A minibinder against 2-amino-4-hydroxy-6-hydroxymethyldihydropteridine pyrophosphokinase

The target is 2-amino-4-hydroxy-6-hydroxymethyldihydropteridine pyrophosphokinase, a folate biosynthesis enzyme, here from Gammaproteobacteria. The site combines one face of a helix with neighboring loops, the chain's tail and a little of a strand.

Target sequence: MNLPNPHRTLISVGSNIEPEKNIAQAHEILATEENLIRAATAIKTVPVGYQNQPDFLNTAFLVETASDMETFNAYLKSVEIRIGRVKGPTKSGPRVIDLDIIIWDGVIVHEDYPDKSYVSTPIDELLATLPTDRAEQVT

Starting sequence of the 64-residue binder: MEYLYKAKFESKDGGVQLLDVLRMKMKDGSYVYLLQFKRNGKIYVDRITEKSAKRYIKKMKKLQ

Backbone model:
């Protein structure tokens, strides 16, 4: 019996609470528990008009998974909780990491792509690394 | 990222609508091309070759 091809997904990753640490933890979890293929260059986003907000870091991960989309989304939610709970008793505040499915098997499934540059810039970097033979049969 | 062309096209069988061809300039000066298209109500994005990008752009211009 041949195994089915895994699903290819591009997920958006963001954090403004200890972002280097929390993004690295998300990377390690996904590289251990799923097939994390590549991470995009992180970009720094400064909140406009608000002096007391920490800087955001945004990146994206290219992941292959045997899970269907609904199952993988639930998994990502569990990873967000696990990372947020690692911060101890202050975990009840805002989420410390965001992991969102943006593209699933080539389909855009999130409204922020392509219009939000902090989502599209890292995602487009990963799209640029894909082979061209998967999409060439549009017509 | 710059848009090379933005237009709508629907095939004669009604299955595929081309939306955008995008060009991204890489650090080494080379270009990568992305295609956005719609099929069965879903919007796709994936990487295409420069040859394909030029062909799609020409096709889109002829339909305008």
């Amino acid at each position: 019996m041949n195994l089915p091809n895994p699903h290819r997904t591009l997920i958006s990753v963001g954090s403004n609470i200890e972002p280097e640490k929390n993004i690295a933890q998300a990377h390690e979890i996904l590289a251990t528990e799923e097939n994390l293929i590549r991470a995009a260059t992180a970009i720094k986003t400064v909140p406009v008009g608000y002096q007391n907000q920490p800087d955001f870091l945004n990146t994206a991960f290219l992941v292959e998974t045997a899970s269907d989309m609904e199952t993988f989304n639930a998994y990502l939610k569990s990873v967000e909780i696990r990372i947020g709970r690692v911060k101890g008793p202050t975990k009840s505040g805002p989420r410390v990491i965001d992991l969102d499915i943006i593209i699933w098997d080539g389909v855009i499934v999130h409204e922020d792509y392509p219009d939000k540059s902090y989502v599209s810039t890292p995602i487009d970097e990963l799209l640029a690394t894909l082979p061209t033979d998967r999409a060439e049969q549009v017509t | 990222m710059e848009y090379l062309y933005k237009a709508k096209f629907e095939s004669k069988d009604g299955g595929v609508q081309l939306l955008d061809v995008l060009r991204m300039k890489m650090k080494d000066g080379s270009y990568v091309y992305l295609l956005q298209f719609k099929r069965n109500g879903k919007i796709y994005v994936d990487r295409i070759t420069e040859k394909s990008a030029k062909r799609y752009i020409k096709k889109m211009k002829k339909l305008q």

The binder's fourth strand runs along a target loop, with backbone hydrogen bonds from binder Ile43 and Val45 to target Ile108 and Gly106, respectively. Each step mutates the parent sequence, meaning the best binder so far. All structures and binding changes here are computed predictions, not experimental observations.

Step 1. Y44F+I48E changes binder Tyr44, which rests against target Gly106 and Val107, and Ile48, which grazes target Thr132. The variant ranks far worse and is dropped. It has no reliable bound position, so the lost hydroxyl and the new charge both remain suspects.

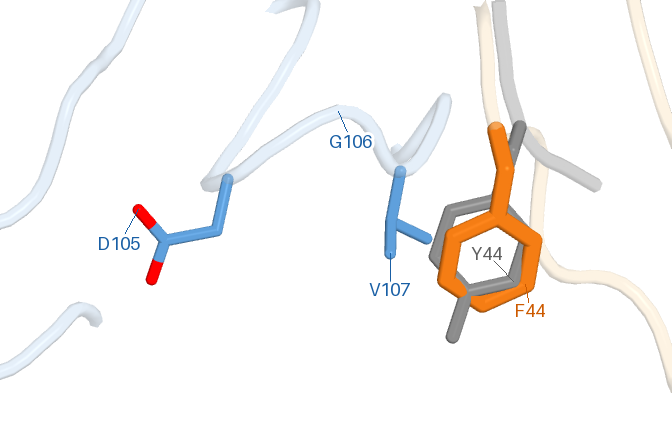
Y44F overlaid on the parent's pose near target Asp105, Gly106 and Val107, with the old side chain gray, the new one orange and target residues blue. Here and below, any dashes link polar atoms that lie close in one sampled model; some don't hold up in repeat predictions, and the text doesn't count them.

Step 2. Q36L+I48M replaces two residues in light contact with the target, at Pro114 and Thr132 respectively. Predicted binding is far weaker, and the parent sequence stays. No convincing complex forms, which such faint original contacts do not explain.

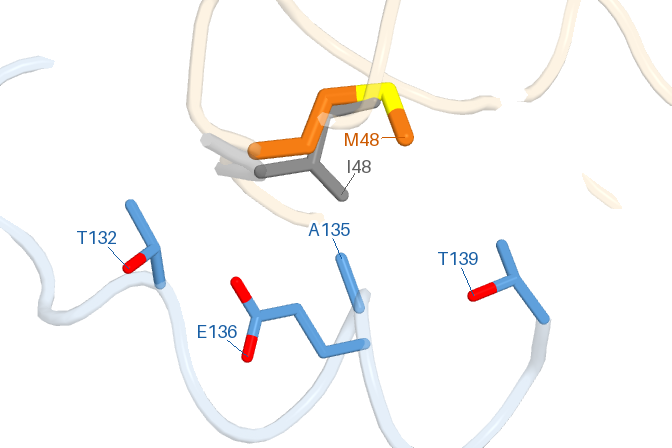
I48M beside target Thr132, Ala135, Glu136 and Thr139.

Step 3. D46M+I48K alters binder Asp46, which lies against target Ala135, along with the loop residue Ile48 near target Thr132. This pair ranks far worse. Its placement is uncertain too, and the recurring loss of Ile48 suggests that this residue may support the binder's own shape.

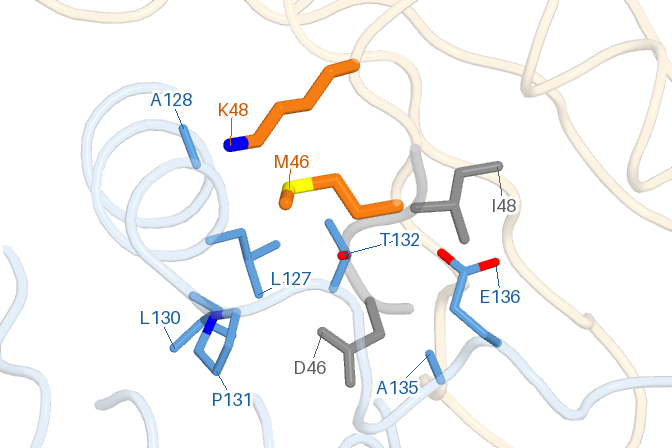
D46M+I48K overlaid on the parent's pose near target Leu130, Thr132 and Ala135.

Step 4. V32W+V45N replaces binder Val32, which meets target Ala128, and Val45, which nestles among target Ile103, Ile108 and Leu127. The variant is predicted to bind far more weakly. It cannot be placed with confidence. Burying a polar amide among hydrocarbon side chains is probably costly, though the bulky tryptophan may contribute.

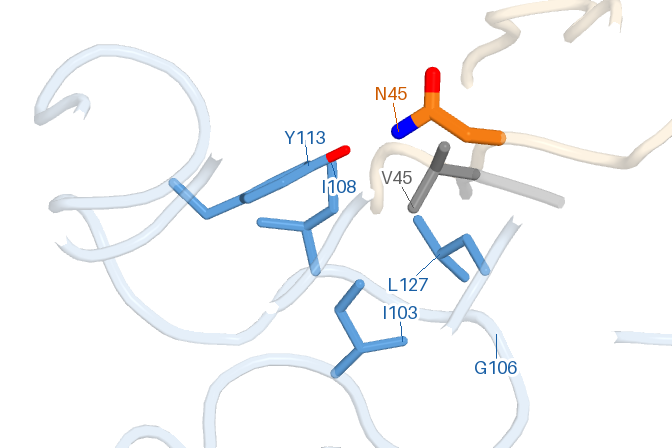
V45N overlaid on the parent's pose among target Ile103, Ile108, Tyr113 and Leu127.

Step 5. V45F changes only the valine facing target Ile103, Ile108 and Leu127. The design ranks far worse. No dependable bound arrangement emerges, so hydrophobicity alone is insufficient here. The ring probably needs more room than the pocket offers while the backbones remain paired.

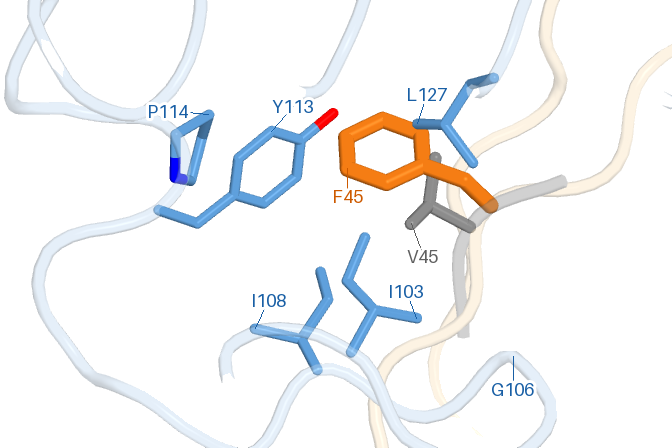
V45F overlaid on the parent's pose among target Ile103, Gly106, Ile108, Tyr113 and Leu127.

Step 6. V32W+K59P mutates the valine against target Ala128 and a helix lysine that brushes target Thr139. Binding is predicted to be far weaker, leaving the starting design as the parent sequence. The complex is again poorly defined. Tryptophan may crowd the target helix, while proline may disrupt the binder's own.

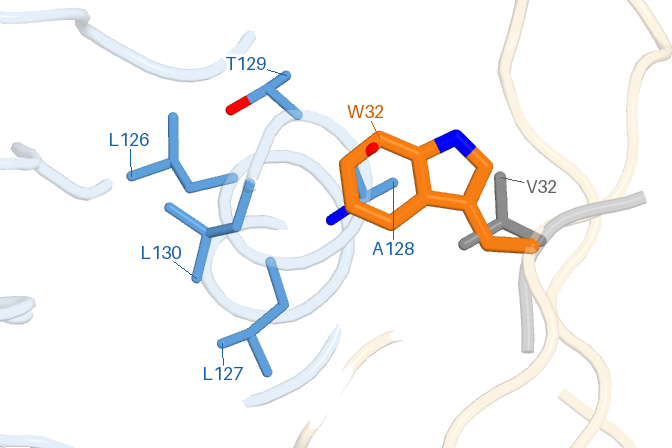
V32W overlaid on the parent's pose near target Leu127, Ala128 and Thr129.

Step 7. I48L+Y56R changes binder Ile48, at the edge of target Thr132, and Tyr56, which leans on target Val138. The result ranks far worse. Binder Arg56 hydrogen-bonds to target Thr139, Leu48 skims target Thr132 and Asp133, and further hydrogen bonds appear to target Asp133 and Arg134. These may not repay the lost aromatic packing. Every Ile48 replacement so far has also fared badly, though never as a lone mutation.

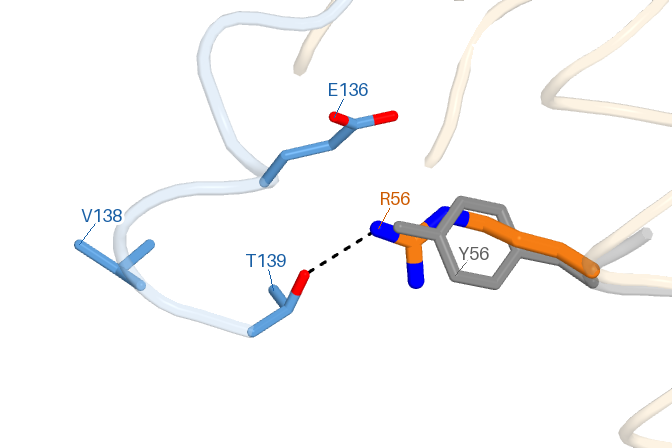
Y56R beside target Glu136, Val138 and Thr139.

Step 8. Q36V+F37L acts on the binder's third strand, where Gln36 lightly meets target Pro114 and Phe37 presses on target Val138. The variant ranks worse. Neither new residue keeps a stable target contact, although binder Arg55 gains a salt bridge to target Glu136. Losing the ring against Val138 is a plausible cause.

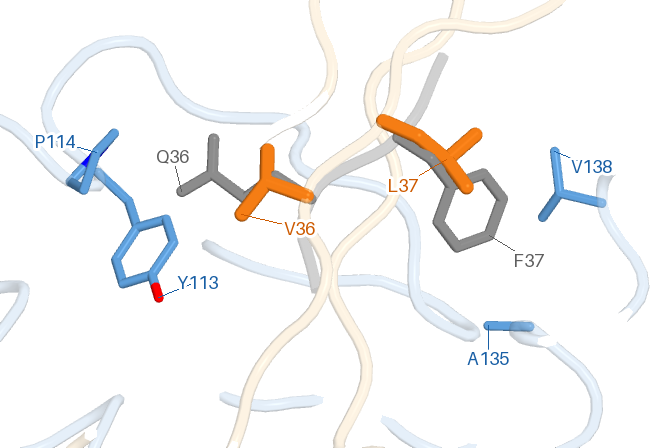
Q36V+F37L with target Tyr113, Pro114, Ala135 and Val138.

Step 9. D46E lengthens the acidic side chain lying against target Ala135 by one methylene. The design is predicted to bind more tightly and becomes the parent sequence. Binder Glu46 makes no persistent target contact in this model, so the contacts do not explain the gain.

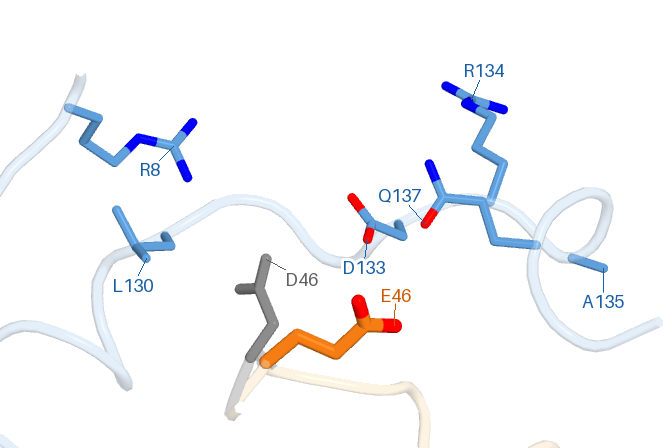
D46E near target Asp133, Arg134, Ala135 and Gln137.

Step 10. M1Y+L22Y puts tyrosines at two positions that only brush target Asp124 in the parent sequence. It ranks far worse and is discarded. Binder Tyr1 lies against target Pro114 and hydrogen-bonds to its backbone, while binder Tyr22 bonds to target Tyr113. Accommodating two rings may cost more than these contacts return.

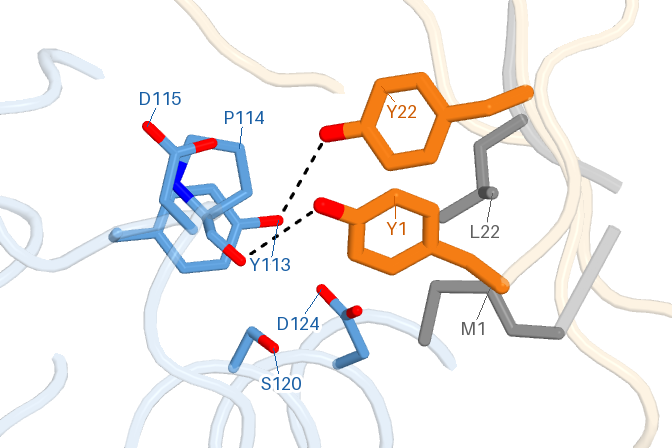
M1Y+L22Y near target Tyr113, Pro114 and Asp124.

Step 11. I43L+Y44F changes binder Ile43, whose backbone pairs with target Ile108, and Tyr44, which covers target Gly106 and Val107. Predicted binding is weaker. Leu43 keeps the backbone bond and adds packing against Ile108, but Phe44 retains only Val107, and binder Leu34 loses contact with target Asp124. The tyrosine hydroxyl may help seat the ring, though neither step containing Y44F isolates it.

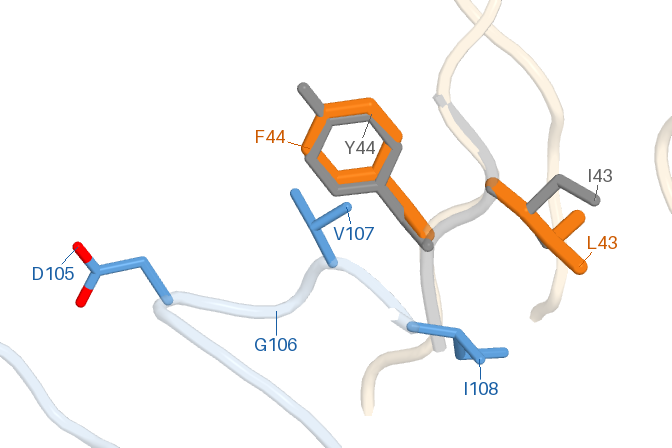
I43L+Y44F along target Asp105, Gly106, Val107 and Ile108.

Step 12. I43D+Y56N puts small polar residues in place of the isoleucine paired with target Ile108 and the tyrosine on target Val138. The pair ranks worse. Binder Asp43 preserves the backbone bond and touches Ile108, but Asn56 hardly reaches Val138, and binder Glu46 now sits near target Glu136. Reduced hydrophobic cover and repulsion between like charges could both contribute.

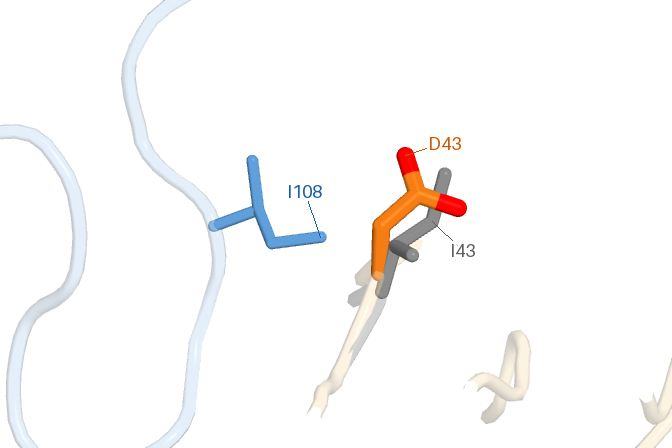
I43D beside target Ile108.

Step 13. R39K+R47H replaces two binder arginines. Arg39 has no lasting target contact, whereas Arg47 hydrogen-bonds to the backbone of target Ala128 and Leu130 and lies against Ala128 and Thr132. The variant is predicted to bind far more weakly. It finds no trustworthy position, probably because histidine is too short to reproduce those bonds, although R39K cannot be cleared.

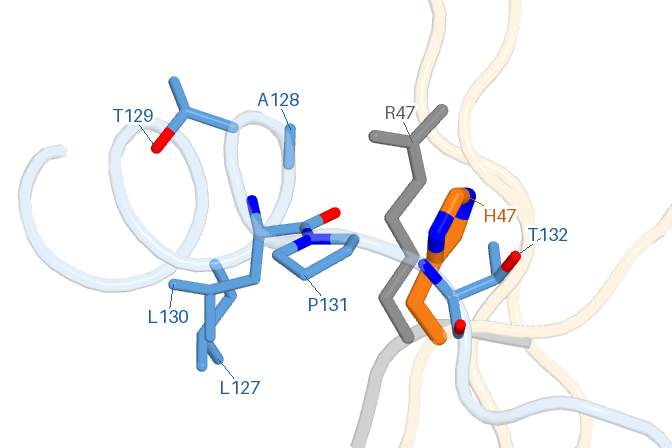
R47H overlaid on the parent's pose near target Ala128, Leu130 and Thr132.

Step 14. F9N+M24R changes binder Phe9, a loop residue without steady target contact, and Met24, which rests on target Asp124. The design ranks better, and both mutations are carried forward. Binder Arg24 forms a salt bridge with Asp124 and hydrogen-bonds to target Ser120 and Thr121, while binder Tyr3 gains a bond to target Asp115. Asn9 stays out of the interface. Matching a positive side chain to this polar, acidic helix face is the likelier explanation, though it is not tested alone.

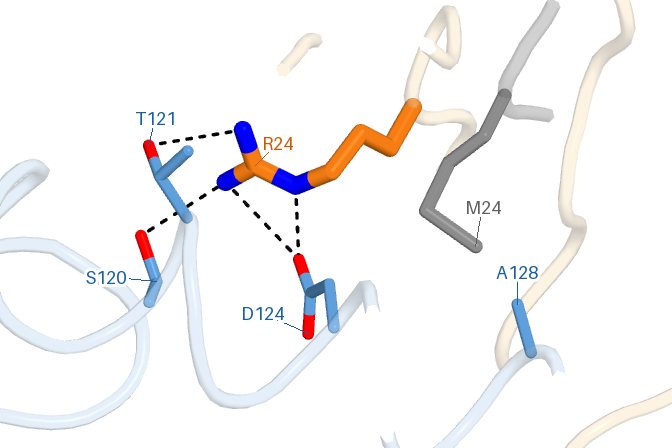
M24R facing target Ser120, Thr121, Asp124 and Ala128.

Step 15. V45L+E46K alters binder Val45, now among target Ile103, Ile108, Tyr113 and Leu127, and Glu46, now hydrogen-bonded to the backbone of target Arg134 and Ala135. It ranks far worse than the parent sequence. Leu45 keeps the bond to target Gly106 but loses Ile103 and Leu127, and Lys46 merely grazes Ala135. Leucine may fit the pocket poorly, as phenylalanine seems to, and the lost hydrogen bonds may add to the cost.

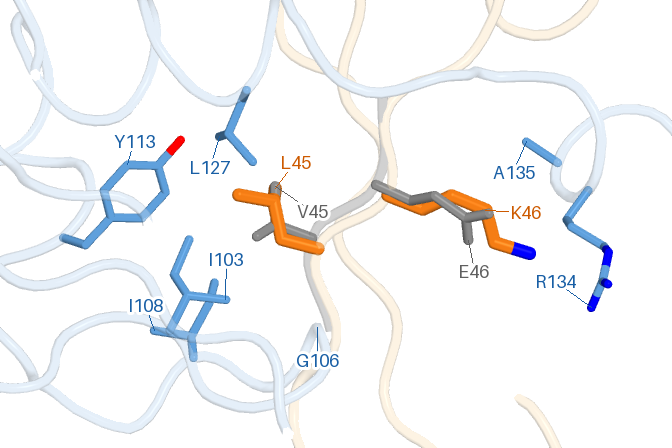
V45L+E46K with target Ile103, Ile108, Tyr113, Leu127, Arg134 and Ala135.

Step 16. L22I moves the branch point of a second-strand side chain that currently has no stable target contact. The ranking is essentially unchanged, and the parent sequence is kept. Binder Ile22 likewise stays clear of the target, which may explain the tolerance, although binder Arg24 loses its packing against target Thr121.

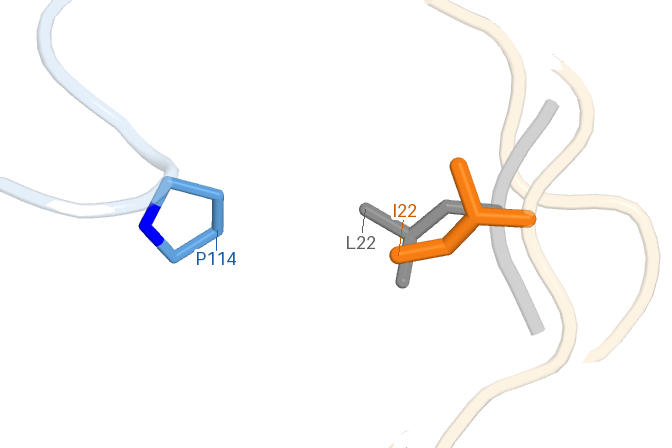
L22I near target Pro114.

Step 17. V32L+E46Q changes the valine on target Ala128 and the glutamate bonded to the backbone of target Arg134 and Ala135. This variant is predicted to bind more tightly and becomes the parent sequence. Binder Leu32 reaches target Asp124 as well as Ala128, and Gln46 keeps the Arg134 bond and Ala135 packing, while binder Val45 loses target Leu127. Broader cover of the helix, removal of a negative charge near target Glu136, or both could be responsible.

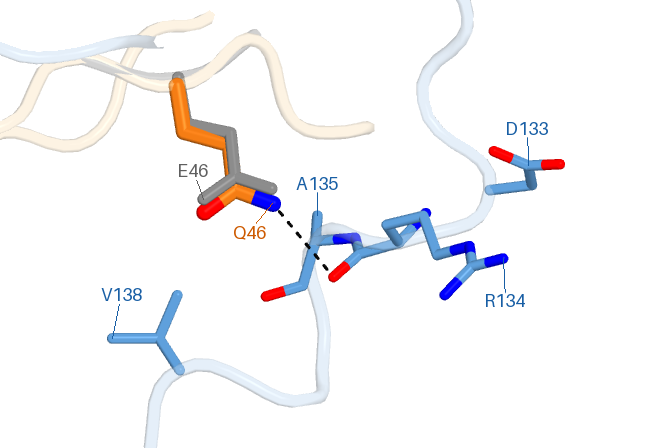
E46Q beside target Asp133, Arg134, Ala135 and Val138.

Step 18. Q46R+K59R replaces the glutamine contacting target Arg134 and Ala135 and the lysine now hydrogen-bonded to target Thr139. Predicted binding is about the same, so neither mutation is kept. Binder Arg46 bonds to the backbone of target Glu136 instead, Arg59 retains Thr139, and binder Ile48 loses target Ala135. The exchange of contacts appears roughly even.

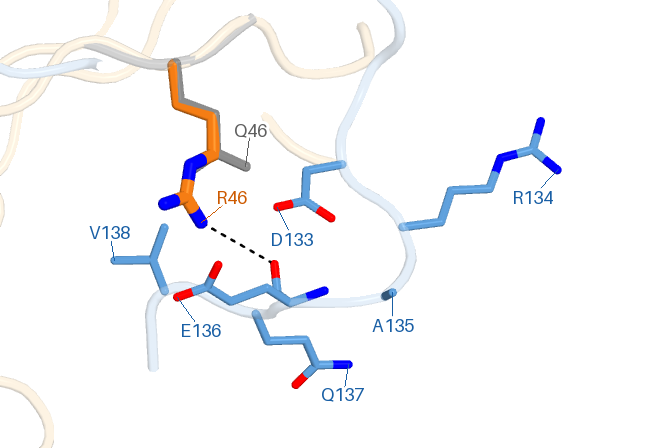
Q46R beside target Arg134, Ala135 and Glu136.

The best design comes from step 17. It carries F9N+M24R+V32L+D46Q relative to the start, ranks far better than that design, and has a confidently predicted interface.

Final sequence: MEYLYKAKNESKDGGVQLLDVLRRKMKDGSYLYLLQFKRNGKIYVQRITEKSAKRYIKKMKKLQ

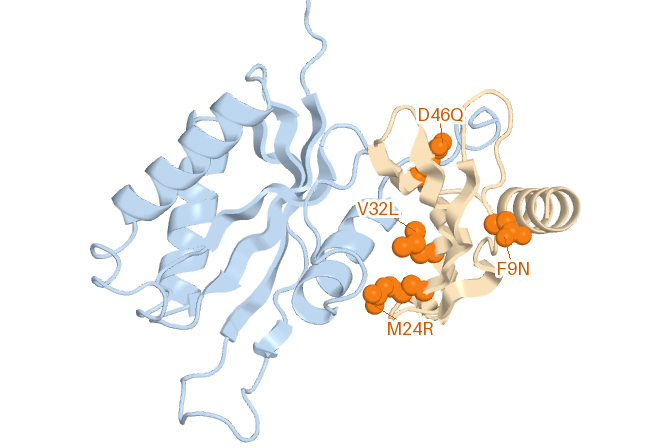
The final complex, with the target pale blue, the binder pale orange and the side chains that differ from the start as orange spheres.

The predictions favor a binder strand paired with the backbone of target Gly106 and Ile108, with a compact valine at binder position 45 facing target Ile103, Ile108 and Tyr113. Beside it, they favor binder Tyr44 over target Val107 and a long hydrogen-bond donor, Arg47, reaching the backbone of target Ala128 and Leu130. Aromatic residues at binder positions 37 and 56, near the target's tail, and isoleucine at 48 also appear worth keeping. Apart from position 45, this evidence comes from paired mutations.

Against the target helix, the favored design offers arginine at binder position 24 for target Asp124 and Ser120, and a medium-sized hydrophobic leucine at 32. Binder position 46 accepts several longer polar side chains: glutamate improves on aspartate, and designs with glutamine or arginine also rank well.

The predictions argue against phenylalanine at binder position 45 and, less directly, against leucine or asparagine there, tryptophan at 32, proline at 59 and paired tyrosines at 1 and 22. Extra hydrogen bonds alone are a poor guide, since some variants gain them and still rank far worse.